Editing a nanobody against a helix-turn-helix protein

Our target is a helix-turn-helix type 11 domain-containing protein. The site we are looking at is a largely acidic surface, formed by a helix and the loops and strand beside it.

Here is the target sequence: MKLKDKLTSLELRFFCFIPHGMEHPRPRKEFERVFGMSKRQVEKTVESLIHKGIPVCAIKEKDGGYFIPDNEEERQIGLRPNKSQIETTKKRIKAVESVDLNNFRAIAEDLRHG

And here is the starting nanobody: AVQLQASGGGFVQPGGSLRLSCAASGFTFSSYSSGWFRQAPGKEREFVSAIYLNVTISYYADSVKGRFTISRDNSKNTVYLQMNSLRAEDTATYYCARRARRRSGSVSIDSSYDVWGQGTQVTVSS

Computed backbone of the complex, before any changes:
């Protein structure tokens, strides 16, 4: 099945509005204005494109926006926030899993009543 | 001729600082993004940092993030790398490079840079 057969008409127009190259990212608000979408609708459309094999990346900082990466450098930059969040989530899970729950019940009693 | 000249390397103790400079000539410096790479003996050249014209970000390899700062001065046609809290593993030849404005035929990071400076040696040793 070709990629264009997987995209809705709206998704295709949305994709065509995403610039390629990270040095000219298009702000989310321009997608909101041009397509009449809320923030959530723009983000949902981007997620749908990604899961259909379109490598939408973002610069999250001020003056950022969406882009299609031209090379591995741009892809790495666009994915770094996502990769960082994975590591943060892994650390959170590991920290919670490492607690001896029996021992913590006693600690919690102390904290609540001390 | 289009040239990049890296300088400012030297010997420094662990925890010390150095500032590298990369002077550009033969092209409109203010129209290009720049990067720093390094290569230790027996290792592949690795990306260190980049500064971009059209977005308000600088990008750093994880190994140098928080310790190194890239900056540029268009009036001097120069990009800088401030290196603080230096470690033995930072020992390498450091290269500056001009980021190409056109897509290359390859998707590799190195292929994104079309002009390379000669290196400047940084040695971090007690």
């Amino acid at each position: 099945m070709k990629l264009k057969d997987k995209l809705t008409s709206l998704e295709l127009r949305f994709f065509c509005f995403i610039p390629h190259g990270m040095e000219h990212p298009r702000p989310r608000k321009e997608f909101e204005r041009v397509f009449g979408m809320s923030k959530r609708q723009v983000e949902k459309t981007v997620e749908s494109l990604i899961h259909k094999g379109i490598p939408v990346c973002a610069i999250k900082e001020k003056d950022g926006g969406y882009f299609i990466p031209d090379n591995e450098e741009e892809r790495q930059i666009g994915l770094r926030p996502n990769k960082s969040q994975i590591e943060t989530t892994k650390k959170r899970i590991k920290a919670v899993e490492s607690v001896d729950l029996n021992n913590f019940r006693a600690i919690a009693e102390d904290l609540r009543h001390g | 001729a289009v040239q990049l000249q890296a300088s400012g390397g030297g010997f420094v103790q662990p925890g010390g600082s150095l500032r590298l400079s990369c002077a550009a000539s033969g092209f409109t410096f203010s129209s290009y993004s720049s990067g720093w790479f390094r290569q230790a003996p027996g290792k592949e050249r690795e990306f260190v940092s980049a500064i971009y014209l059209n977005v308000t970000i600088s990008y750093y390899a994880d190994s140098v993030k928080g310790r190194f700062t890239i900056s540029r001065d268009n009036s001097k046609n120069t990009v800088y790398l401030q290196m603080n809290s230096l470690r033995a593993e930072d020992t390498a030849t450091y290269y500056c490079a001009r980021r190409a404005r056109r897509r290359s035929g390859s998707v590799s990071i190195d292929s994104s840079y079309d002009v390379w400076g000669q290196g400047t040696q940084v040695t971090v040793s007690s």

All the structures and outcomes that follow are computed predictions, unverified by experiment. Numbering runs sequentially along each chain and follows no antibody scheme.

At the start, the nanobody's CDR2 loop lies across target M22, E23, I77 and R80, while CDR3 meets the stretch from target D70 to E74. Each variant is made from the best design so far and compared with it.

We begin with Y52→H/R99→H. Carrying these edits, the nanobody probably binds far more weakly. Binder Y52 rests against target M22, E23 and I77 and hydrogen-bonds to E73, while binder R99 forms salt bridges with target E23, E73 and E74. Histidine is shorter than either and mostly uncharged, so both roles may suffer. No reliable pose emerges.

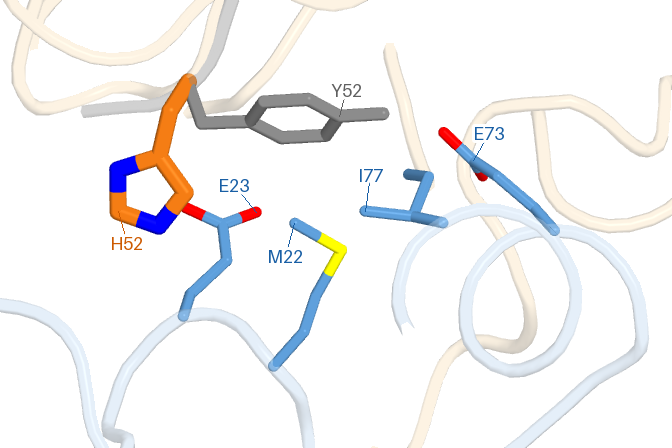
Y52→H near target M22, E23, E73 and I77, with the old side chain gray, the new one orange and target residues blue. These views use one predicted model apiece and draw its polar contacts as dashes; the discussion ignores those that don't recur across predictions.

Think of the next variant, R99→L/I109→H, as a large predicted downgrade to binding. Leucine cannot form the arginine's salt bridges, and histidine replaces an isoleucine that lies against target E72 and E73. Lost charge is a plausible cause, but the placement is uncertain and either edit could matter.

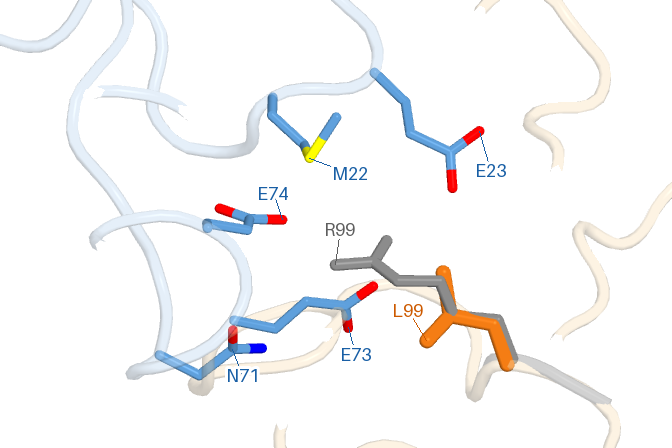
R99→L, overlaid on the earlier pose near target E23, E73 and E74.

Benchmarked against the starting design, I57→F/I109→T ranks far lower for predicted binding. Binder I57 sits against target M22 and E61, where a phenyl ring may be too bulky, and threonine offers target E72 and E73 less hydrocarbon. We have no dependable complex to check either idea.

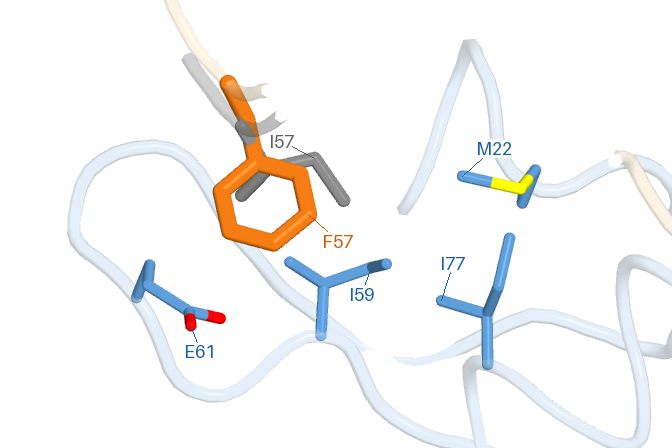
I57→F on the earlier pose, with target M22, I59, E61 and I77.

Against the target, V107→L/S108→Y is expected to make a far worse binder. Binder V107 touches target N71 and shares a backbone hydrogen bond with target E72; binder S108 only grazes N71. Larger side chains might disturb this close approach, though the variant cannot be placed with confidence.

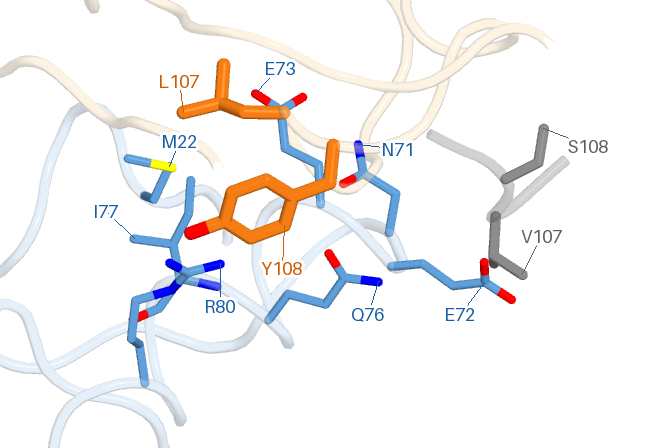
V107→L/S108→Y on the earlier pose, near target N71, E72 and E73.

With Y52→A/S112→M, the nanobody is probably a much weaker binder. Alanine removes the ring lying on target M22 and I77, and methionine lacks the hydroxyl that binder S112 can offer target N71. Either loss could explain why no convincing pose appears.

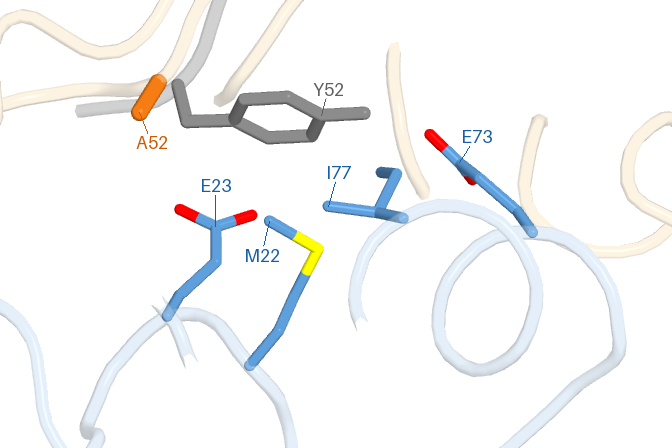
Y52→A on the earlier pose, among target M22, E23, E73 and I77.

Think of Y113→I as a steep downgrade in modelled binding. This edit alone leaves the pose uncertain. The tyrosine hydrogen-bonds to target E73, and isoleucine has neither its reach nor its hydroxyl, which suggests that the bond matters.

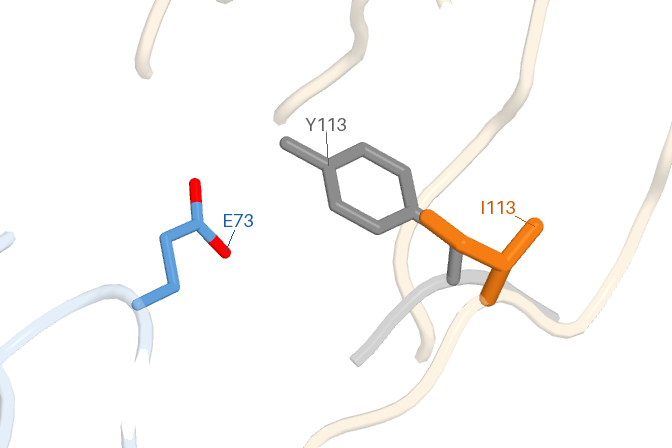
Y113→I on the earlier pose, beside target E73.

Set beside the starting design, I109→N ranks far lower for computed binding. Asparagine is similar in size but polar, and gives no trustworthy pose. Isoleucine may suit target E72 and E73 because even glutamates have hydrocarbon stems to lean on.

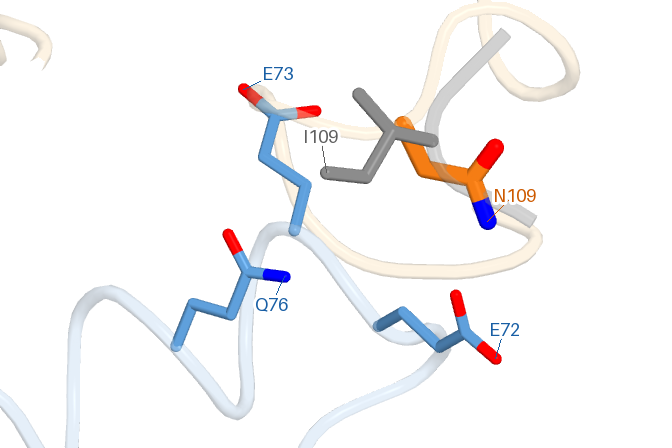
I109→N on the earlier pose, with target E72, E73 and Q76.

Next, N54→M makes for a far better binder in the prediction. Asparagine touches target E23 and hydrogen-bonds to H24; methionine gives up that bond and nestles against target M22, E23 and I59. A flexible, nonpolar side chain seems to suit this partly greasy patch. Its neighbours adjust too: binder V55 trades target P25 for E61 and I77, binder I57 trades target E61 for R80, and binder S33 loses its hydrogen bond to target E23. We carry M54 forward.

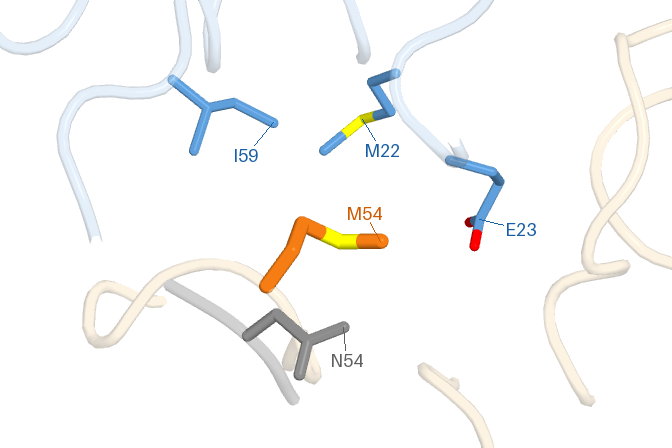
N54→M by target M22, E23 and I59, with the old binder overlaid on the new pose.

Carrying Y59→D/S112→N, this new design probably binds far more weakly. Binder Y59 lies along the target helix at E73, Q76 and I77. Aspartate removes that ring and brings negative charge toward E73, while asparagine at 112 may upset the hydrogen bond to target N71. The new contacts cannot be established.

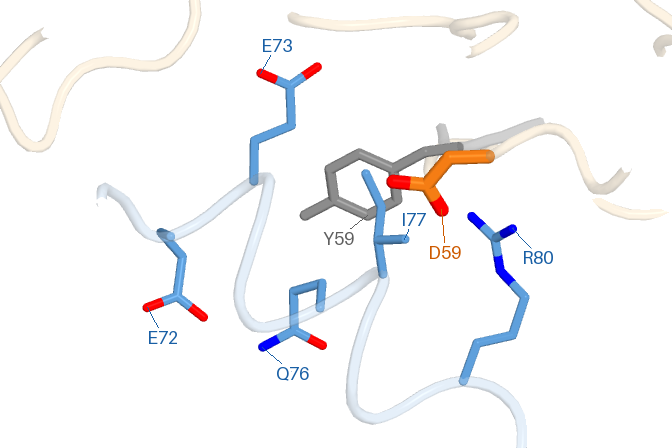
Y59→D near target E73, Q76, I77 and R80.

Think of S108→D/S112→D as a major predicted downgrade. Binder D108 still only brushes target N71, and binder D112 keeps the hydrogen bond to it. But D112 puts negative charge close to target D70, E73 and E74, so repulsion is a likely explanation. Binder M54 also loses target M22, and binder S104 loses target D70.

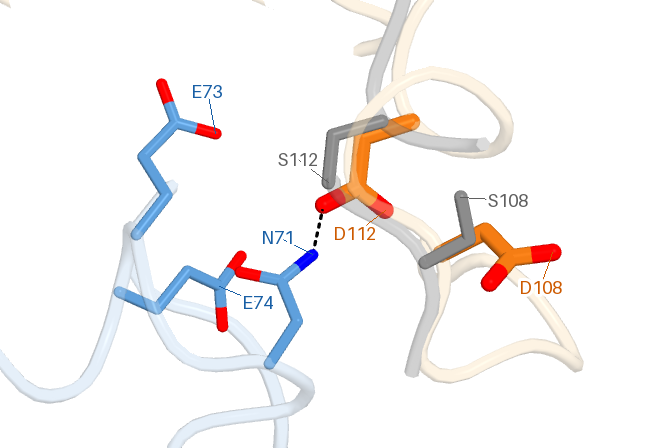
S108→D/S112→D with target N71, E73 and E74.

Benchmarked against the best design so far, M54→N/T56→D ranks far lower for expected binding. Asparagine regains target H24 but gives up M22 and I59, and binder V55 leaves target E61 and I77. Binder position 56 goes from skimming target E61 to no lasting contact. This looks like the earlier gain undone, though the aspartate may contribute.

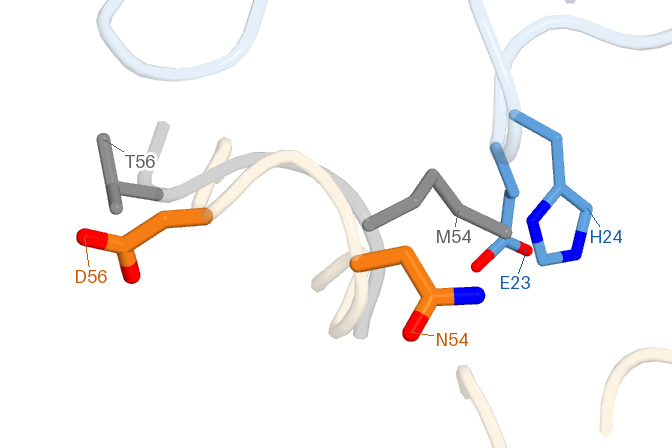
M54→N/T56→D by target E23 and H24, with the old binder overlaid on the new pose.

Against the target, Y59→W/S106→D makes for a far worse predicted binder. Tryptophan may be too large for the tyrosine's place on the helix, and aspartate adds an acid where serine lightly touches target D70 and N71. Without a credible pose, both remain guesses.

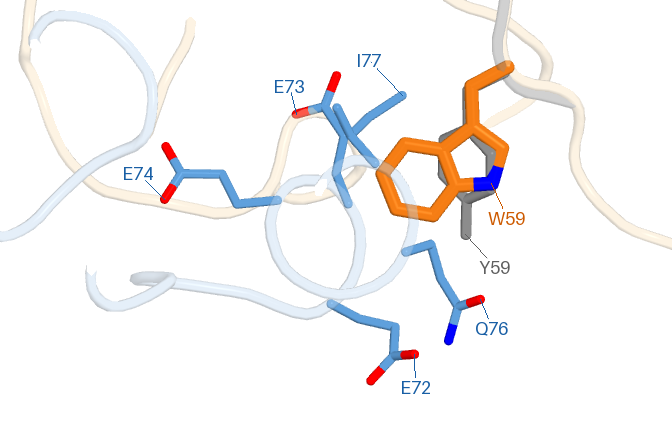
Y59→W on the earlier pose, near target E73, Q76 and I77.

With S34→A/M54→N, the nanobody is probably a weaker binder. Binder position 34 has no persistent target contact before or after. The pose shifts, and asparagine holds target E23, partly through a backbone hydrogen bond, but not M22 or I59. New contacts, such as binder F47 against target E73, apparently fail to compensate.

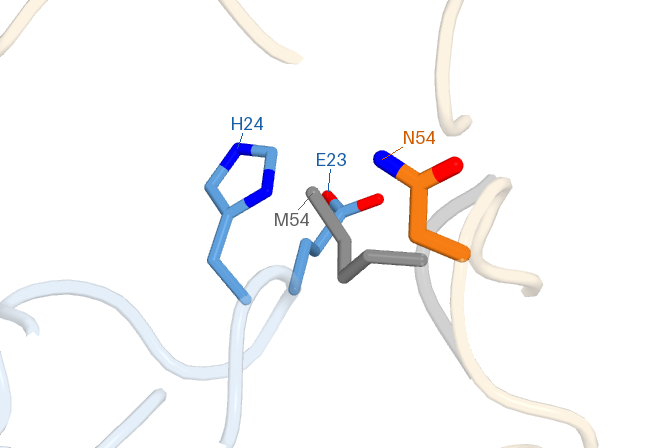
M54→N near target E23 and H24, with the old binder overlaid on the new pose.

Think of L53→R/I57→T as a predicted upgrade to binding. Leucine has no regular partner on the target, whereas arginine forms a salt bridge with target E23 and hydrogen-bonds to its backbone. Threonine keeps the contact with target R80. Binder S58 gains a backbone hydrogen bond to R80, and binder R101 a salt bridge to target E23. Better charge pairing may explain the gain, and both edits go forward.

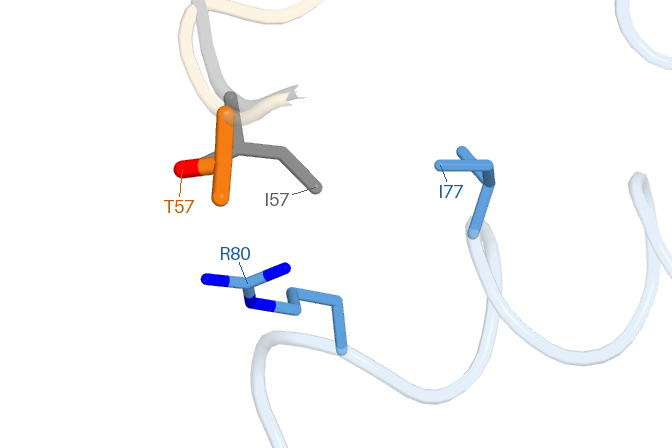
I57→T beside target I77 and R80.

Compared with that design, T57→I/S58→A ranks about equally for predicted binding. Either residue at binder position 57 leans on target R80, while alanine loses the backbone hydrogen bond made by S58. This tolerance hints that R53 drove the previous gain, without isolating it. We keep T57 and S58.

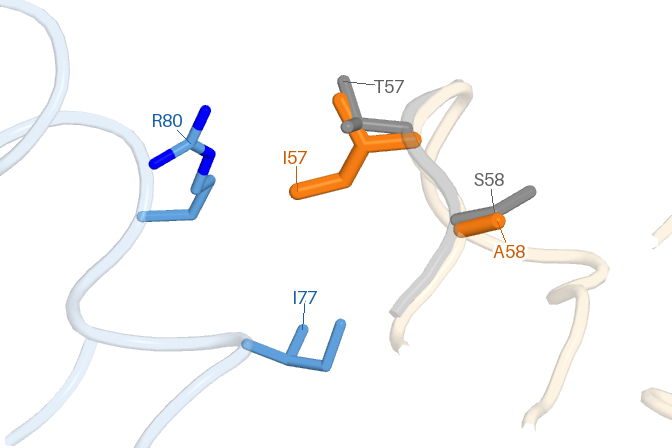
T57→I/S58→A beside target I77 and R80.

Against the target, R103→N makes for an essentially unchanged binder in the prediction. Arginine contacts target H20 and forms a salt bridge with D70. Asparagine loses D70 but stays against H20 and hydrogen-bonds to its backbone, so this salt bridge appears dispensable. We keep R103.

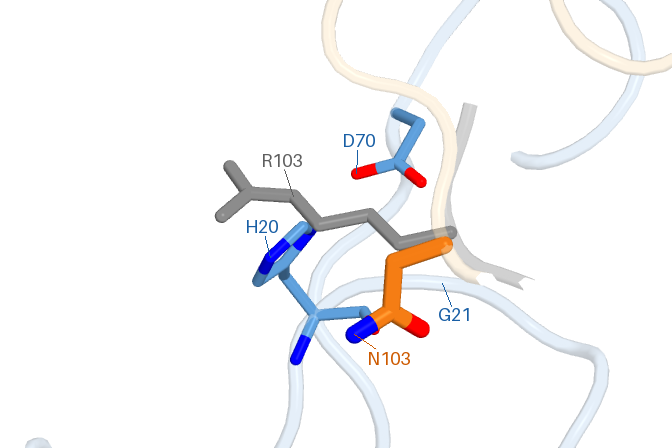
R103→N with target H20, G21 and D70.

The best design overall therefore carries L53→R/N54→M/I57→T. Its interface is modelled with confidence, and its predicted binding is far better than at the start.

Here is its sequence: AVQLQASGGGFVQPGGSLRLSCAASGFTFSSYSSGWFRQAPGKEREFVSAIYRMVTTSYYADSVKGRFTISRDNSKNTVYLQMNSLRAEDTATYYCARRARRRSGSVSIDSSYDVWGQGTQVTVSS

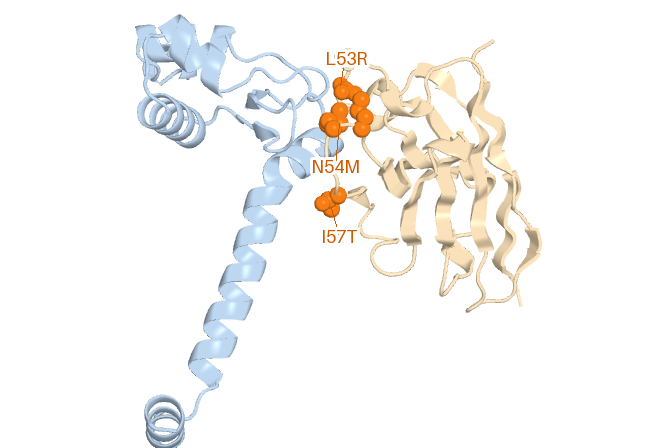
The final complex, with the target pale blue, the binder pale orange and the changed side chains as orange spheres.

So what does this target want? In the binder's CDR2, the predictions favor a flexible nonpolar side chain at 54, against target M22 and E23, and probably a positive one at 53, facing E23. They favor keeping binder Y52 and Y59 against the helix, although those were only edited alongside other positions. Position 57 accepts threonine or isoleucine.

In CDR3, they favor R99 among the target's glutamates, nonpolar I109 and hydrogen-bonding Y113 at target E73, and a small, neutral S112 at target N71, with single edits supporting only I109 and Y113. They argue against adding acids near target D70, E73 and E74, against enlarging positions 107 and 108 together, and against trading the nonpolar side chains at 54 or 109 for polar ones.